The binder covers a largely helical surface on a Roadblock/LAMTOR2 domain-containing protein from Deinococcus radiodurans, where exposed hydrophobic side chains lie among polar and charged ones.

Target sequence: MRHFPASLWSCESCGGFLLCLKRRPVLSASVAASVPFALQRSFPMTMLSKPERLKSILQNLRISLPELRGAMVATTDGLPIAQAFSDNTDANRVAAMAATALGLGKRINDTLGTGSLNEMSVSGVDGQVFIYSVGAKGVLAVVAPAGTNLGLLHMEARDAAQAVASVL

Starting binder, an 83-residue miniprotein: DRNVKVDAEARRLPGDRFSATMLFRFPNGETITQDYILTRDSDGNYYDPNLPLSRRIYALYKHIGERLEKSPSVRLTGYELNQ

Predicted complex (target, then binder):
Amino acid sequence: MRHFPASLWSCESCGGFLLCLKRRPVLSASVAASVPFALQRSFPMTMLSKPERLKSILQNLRISLPELRGAMVATTDGLPIAQAFSDNTDANRVAAMAATALGLGKRINDTLGTGSLNEMSVSGVDGQVFIYSVGAKGVLAVVAPAGTNLGLLHMEARDAAQAVASVL
Amino acid sequence: DRNVKVDAEARRLPGDRFSATMLFRFPNGETITQDYILTRDSDGNYYDPNLPLSRRIYALYKHIGERLEKSPSVRLTGYELNQ
């Protein structure tokens, strides 16, 4: 019998997560060899905590701009929520400084009538820090070395900021 | 060399989705592992509303999705993300 498919048809009823290729013996051996797939470690995004979802957004930003020293999300009160740095950056100190800088930038814009704060930057000889307002109570800080393509950085960072806002 | 290299294992899921585990290797030797479940839209693009992707990563996902139309699983080794 080339078709012992009766046992394989139950594969289709197992929730249909696979296209159930109807391969009878493969389920235990080849699919079990697929256990090194991170599937048993992978969770749907809906099961991740807010800090974990934010971390994933920041890591994607680093993947897109591999020269970044890193990025972080904090509250406007200076509480770090998520971070992705390539080094031993002190996230608590950066969060506090970024929140303070953002608050000052908002006050500058209010005083001078230049509208809602979009972003601010601190430029040094060896790099730049960009600080974005994210939603009502969020701060995104991005740290880049000298020579970074700033146009590309702003494009990618704005996309990340929008994603962060949707999570907060 | 400023290229990020990617190893990936991906698998087709019901509902025009796929799951993937990706290992990103940075030029400085650092690695990042991320897990994805992405949905294909009517234009053939893959997305996750909770994890927006850069254009560079988007091309990799399109490549994997196209391969998953022909096979239930895909394994990539050494894919250069900056290509």

At the outset, the binder's Phe24 and Phe26 rest against target Ile63, and its Glu30 forms a salt bridge with target Arg62. Other contacts reach the target's Asn60 and Ser64, a second helical stretch around Met155, and loop residues such as Phe37 and Pro66. All structures and binding changes described here are computed, with none measured in the laboratory. Each step mutates the baseline, meaning the best binder so far, and is compared with it.

## Step 1: Position 24

Phe24→Thr, in the binder's second strand, gives a poorer predicted binder. Threonine still touches target Ile63, but it is small and partly polar, so it probably covers this hydrophobic side chain less well than the ring does. The binder also shifts, and its Leu51 loses contact with target Asn60. Phe24 stays.

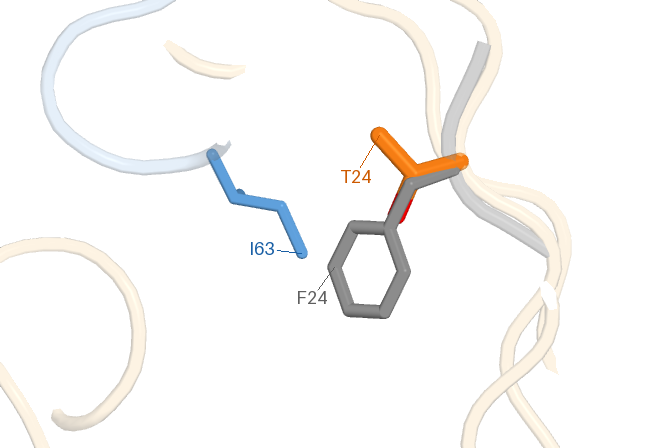
Phe24→Thr beside target Ile63, with the old binder superposed on the new pose, the old side chain gray, the new one orange and the target blue. Here and below, any dashes link polar atoms that lie close in one sampled model; only those that persist from model to model count as bonds in the text.

## Step 2: Positions 4, 21, 57 and 73

With Val4→Ile, Thr21→Val, Ile57→Leu and Ser73→Thr together, predicted binding is stronger. In a binder loop, the longer Ile4 keeps target Pro66 and also reaches Ile63. Val21, in the second strand, meets target Phe37 and Leu39, where threonine had no steady partner. In the binder's helix, Leu57 keeps target Ile63 but leaves Asn60, while position 73 remains off the interface. Added hydrophobic contact may explain the gain, although no single mutation can be credited. All four enter the baseline.

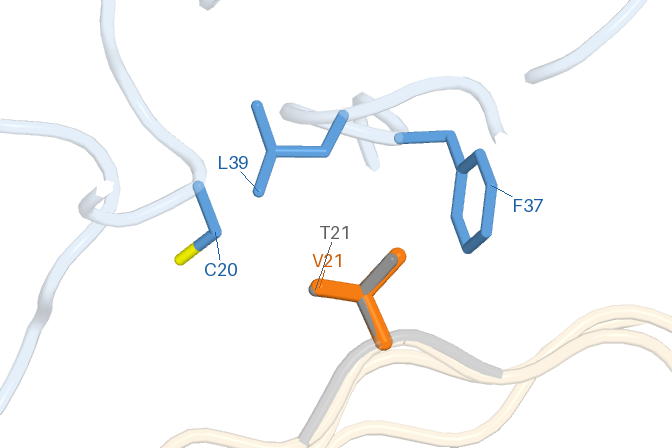
Thr21→Val near target Phe37 and Leu39, with the old binder superposed on the new pose.

## Step 3: Position 21

The reversion Val21→Thr scores level with the baseline. Exchanging a methyl group for a hydroxyl removes the contacts with target Phe37 and Leu39, leaving only a glancing approach to Arg41. Those contacts therefore seem dispensable, and the previous gain probably owes more to the other mutations. Val21 is retained.

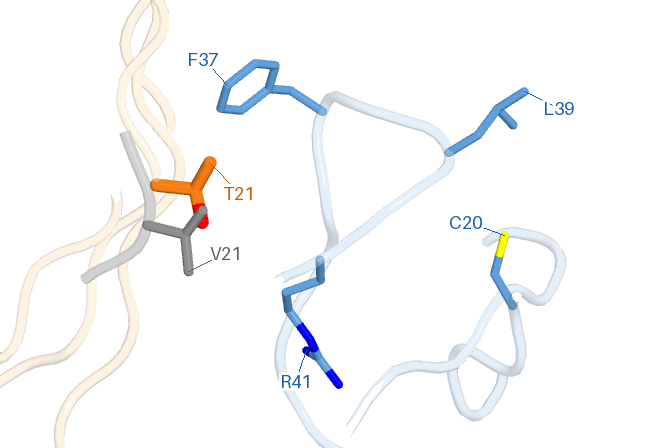
Val21→Thr with target Phe37, Leu39 and Arg41.

## Step 4: Positions 36, 55, 57 and 75

The combination of Tyr36→Trp, Arg55→Leu, Leu57→Phe and Arg75→Ile is predicted to bind far more weakly. In the baseline, the binder's helical Arg55 forms salt bridges with target Glu156 and Asp159. Leucine cannot pair with these acids and only grazes target Met155 and Glu156. Among the other binder residues, Phe57 touches target Asn60 as well as Ile63, Trp36 stays marginal, and Ile75 loses the arginine's contact with target Val35. The missing charge pairs are a plausible cause, but the added aromatic bulk could also matter. The set is discarded.

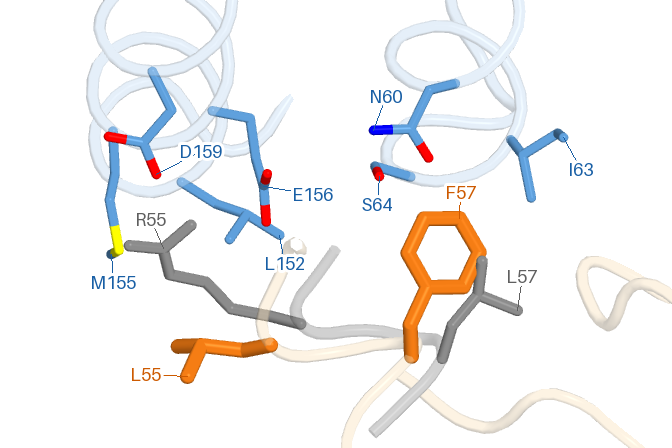
Arg55→Leu and Leu57→Phe among target Asn60, Ile63, Met155, Glu156 and Asp159.

## Step 5: Positions 53 and 61

Leu53→Asn with Tyr61→Phe yields a better predicted binder. The binder's loop residue 53 only brushes target Glu156, before and after, and its helix residue 61 has no steady target partner in either form. A polar side chain may be more comfortable near an acidic surface, but the contacts do not explain the improvement. Both mutations are carried forward.

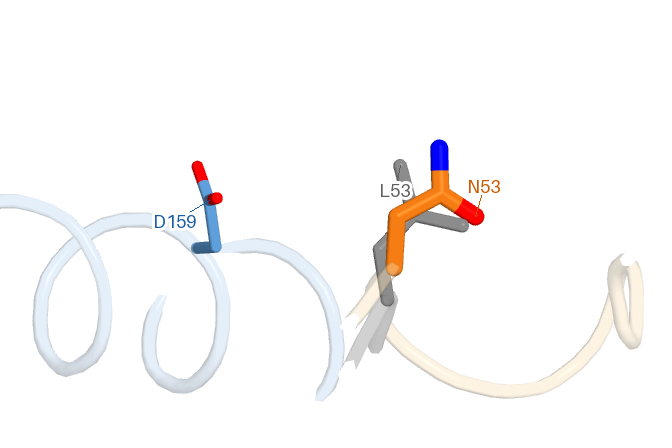
Leu53→Asn near target Asp159.

## Step 6: Position 67

Arg67→Gln leaves predicted binding essentially unchanged. Neither side chain at this position in the binder's helix engages the target, so the positive charge appears to contribute little. The baseline keeps Arg67.

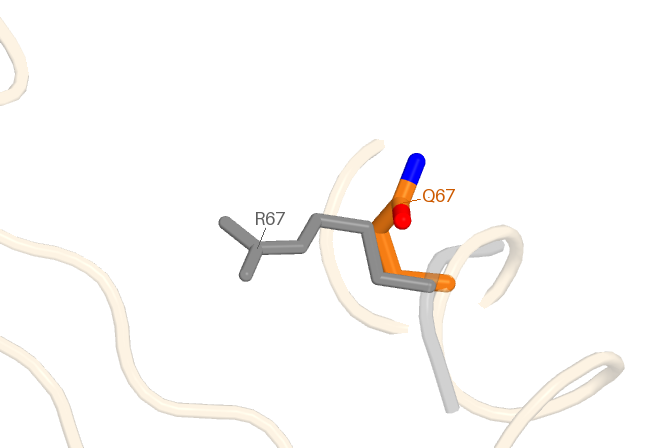
Arg67→Gln, with no target residue close enough to be drawn.

## Step 7: Position 54

Ser54→Asn, in the loop before the binder's helix, scores above the baseline. Serine forms a hydrogen bond with target Ser64. Asparagine still lies against Ser64, but bonds to both the backbone and the side chain of target Asn60. Its longer amide can donate and accept hydrogen bonds, which plausibly suits this polar part of the target helix. Although the binder's Leu57 loses contact with target Ile63, the mutation has a favorable net effect and joins the baseline.

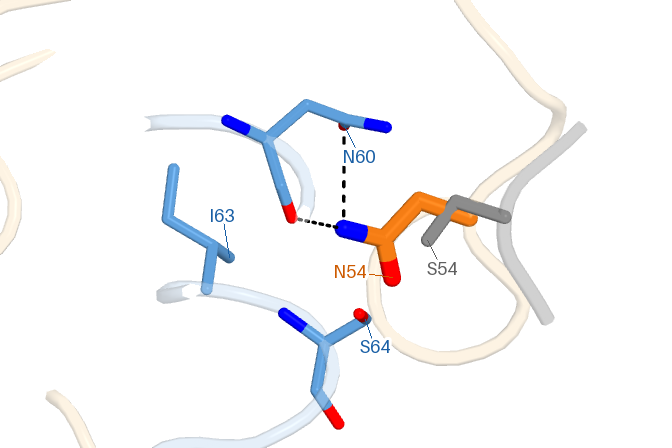
Ser54→Asn with target Asn60, Ile63 and Ser64.

## Step 8: Position 30

After Glu30→Leu, predicted binding is much weaker. From the binder's third strand, glutamate pairs with target Arg62 and rests against Ser86. Leucine offers no charge for the arginine, and the binder adopts a different pose, with Leu30 against target Glu119 and His154. This suggests that the salt bridge helps to fix the binder's placement. Glu30 is kept.

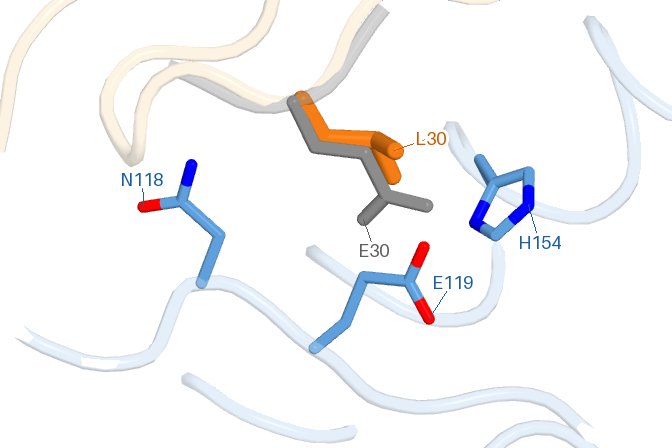
Glu30→Leu near target Glu119 and His154, with the old binder superposed on the new pose.

## Step 9: Positions 24 and 37

A binder carrying Phe24→Tyr and Ile37→Leu scores about the same as the baseline. Tyr24 preserves the ring against target Ile63, consistent with a preference for a large side chain there, and binder position 37 has no steady contact in either form. The binder's Asn54 loses its hydrogen bonds to target Asn60 while its Tyr36 gains one, so the changes may offset each other. Neither mutation is adopted.

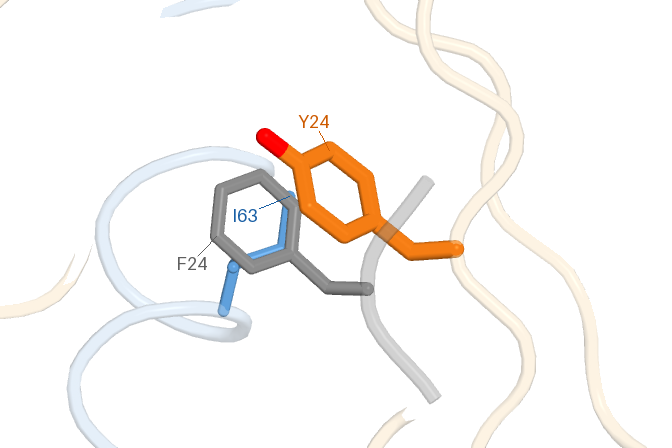
Phe24→Tyr beside target Ile63.

## Step 10: Positions 30 and 50

Glu30→Ile and Asn50→Asp together are predicted to make the binder bind more weakly. Ile30 still touches target Ser86 but cannot form the salt bridge with Arg62. In a binder loop, Asp50 stays against target Met45 and adds a hydrogen bond to its backbone, while the binder's Thr33 and Gln34 lose their bonds to target Gln59. Given step 8, the missing acid at position 30 is the likelier cause, though the two mutations are not separated. Both are dropped.

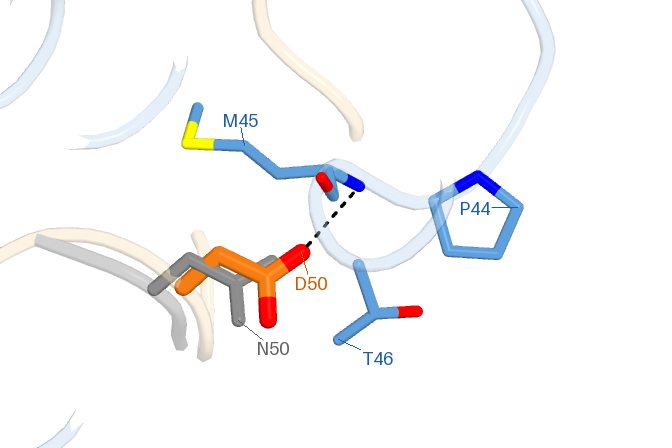
Asn50→Asp with target Pro44, Met45 and Thr46.

## Step 11: Position 9

Glu9→Arg, in the binder's first strand, makes no appreciable difference to predicted binding. Both long side chains lie against target Phe37, and the backbone of Arg9 adds a hydrogen bond to target Gln40. New contacts also form with target Arg41. This loop region seems to accept either charge without rewarding the extra contacts, and Glu9 remains.

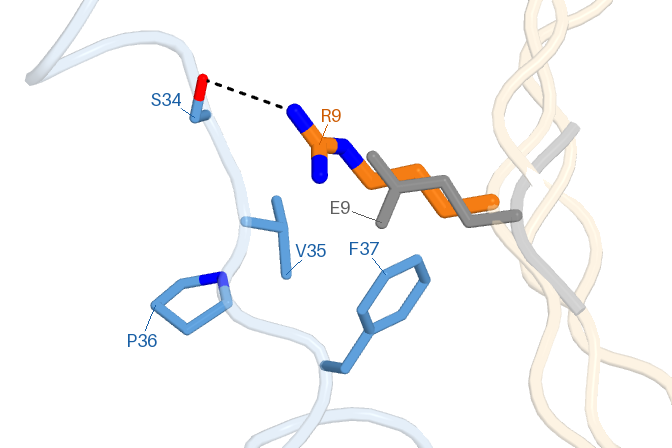
Glu9→Arg beside target Val35, Pro36 and Phe37.

## Step 12: Positions 4, 9, 12 and 30

Combining Ile4→Val, Glu9→Gln, Arg12→Glu and Glu30→Asp produces an equivalent predicted binder. On the binder, Val4 keeps target Pro66, Gln9 moves from target Phe37 to Val35, and position 12 stays clear of the interface. Asp30, although shorter than glutamate, preserves both the salt bridge with target Arg62 and the contact with Ser86. Alongside the leucine and isoleucine variants, this suggests that charge matters more than exact length at position 30. The baseline is unchanged.

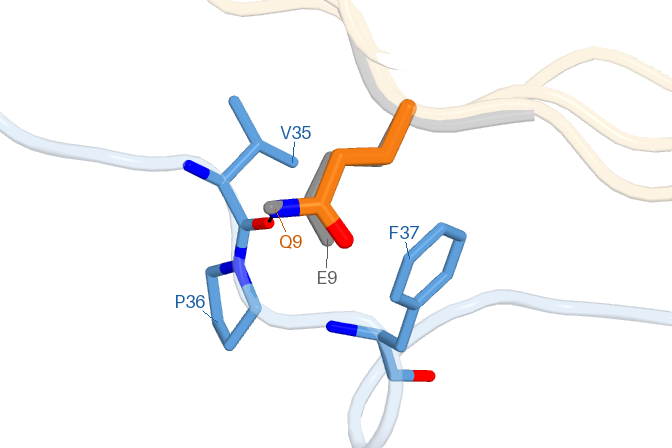
Glu9→Gln near target Val35 and Phe37, with the old binder superposed on the new pose.

## Step 13: Position 68

With Leu68→Met, predicted binding holds steady. One hydrophobic residue replaces another in the binder's helix, and neither has a steady target contact. The binder's Glu9 slips off target Phe37 at no apparent cost. Leu68 stays.

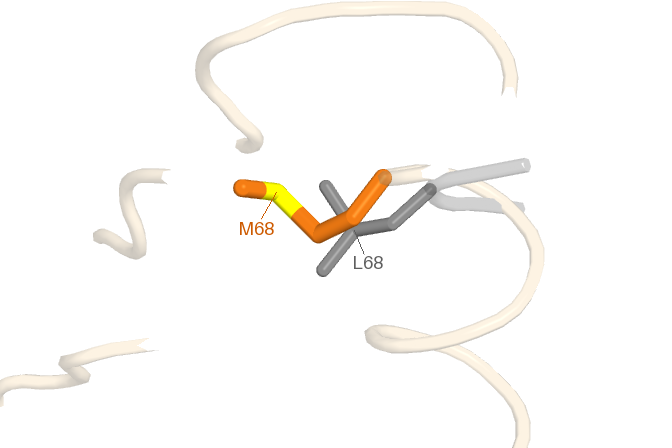
Leu68→Met, with no target residue within drawing range.

## Step 14: Position 16

Asp16→Val scores on a par with the baseline. This binder loop position makes no lasting contact with the target as either an acid or a hydrophobic residue, which probably explains the indifference. The mutation is not carried forward.

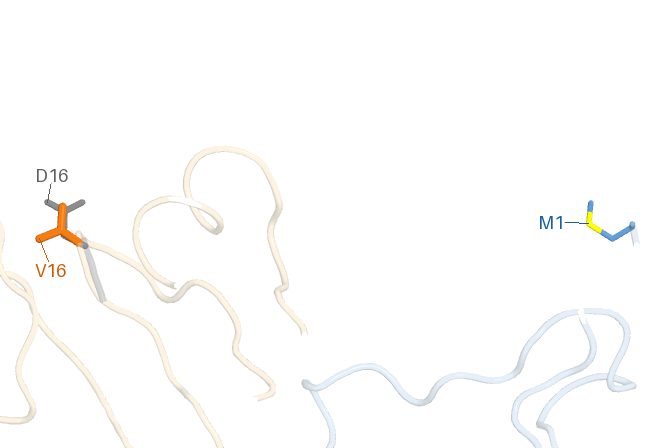
Asp16→Val near target Met1.

## Step 15: Positions 9, 10, 51 and 81

Glu9→Ala, Ala10→Glu, Leu51→Ser and Leu81→Thr together give a far poorer predicted binder. In a binder loop, Leu51 had covered target Ser56 and Ile57, whereas the small, polar serine bonds to target Asn60 instead. The whole pose changes: Ala9 meets target Leu39 rather than Phe37, and binder positions 10 and 81 lose their faint contacts with target Phe37 and Ile63, respectively. Removing the leucine from target Ile57 is a reasonable suspect, but its effect is not isolated. None of the four is kept.

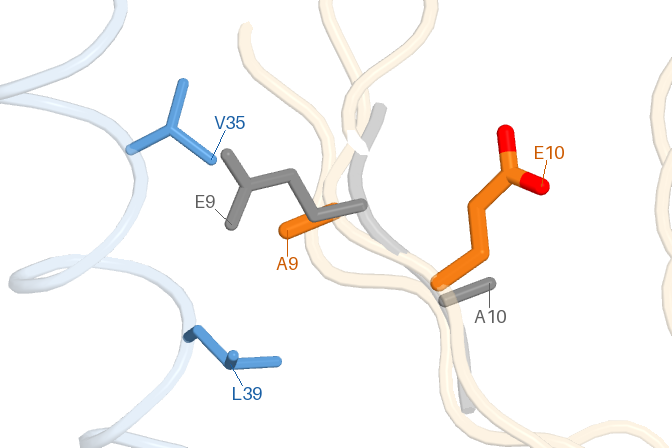
Glu9→Ala and Ala10→Glu near target Val35 and Leu39, with the old binder superposed on the new pose.

## The resulting binder and its target surface

The best design is the baseline established in step 7. It carries Val4→Ile, Thr21→Val, Leu53→Asn, Ser54→Asn, Ile57→Leu, Tyr61→Phe and Ser73→Thr. It is a far better predicted binder than the starting design, and its interface is modelled with confidence.

Final sequence: DRNIKVDAEARRLPGDRFSAVMLFRFPNGETITQDYILTRDSDGNYYDPNLPNNRRLYALFKHIGERLEKSPTVRLTGYELNQ

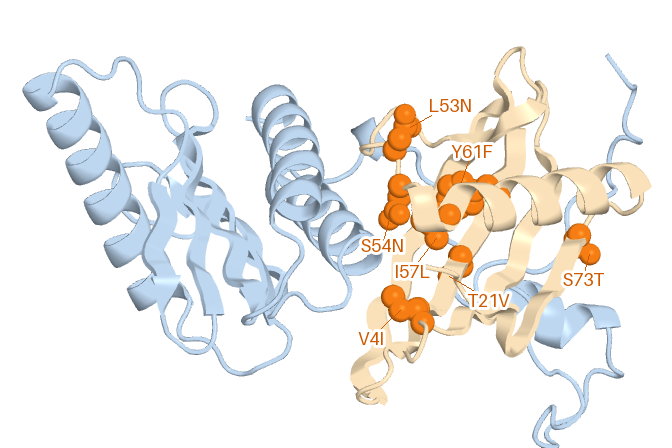
The final complex, with the target pale blue, the binder pale orange and side chains that differ from the start shown as orange spheres.

The predictions favor hydrophobic cover of the target helix around Ile63, framed by matched polar partners. Binder position 24 suits an aromatic ring, either phenylalanine or tyrosine, against target Ile63. The binder's Phe26, which is never varied, extends that cover to target Arg62 and Pro66. The best-supported polar features are an acid at binder position 30, facing target Arg62, and asparagine at position 54, facing target Asn60. Leucine at binder position 51, over target Ile57, and arginine at position 55, near target Glu156 and Asp159, also look worth keeping. The evidence for those two comes only from combined mutations, and the Arg55 salt bridges are not among the final model's steady contacts.

The predictions weigh against a small polar residue at binder position 24 and a hydrophobic replacement for the acid at position 30. They show little benefit from extra contacts with the target loop between Phe37 and Arg41, or from the substitutions at binder positions 16, 67 and 68, which lie off the interface.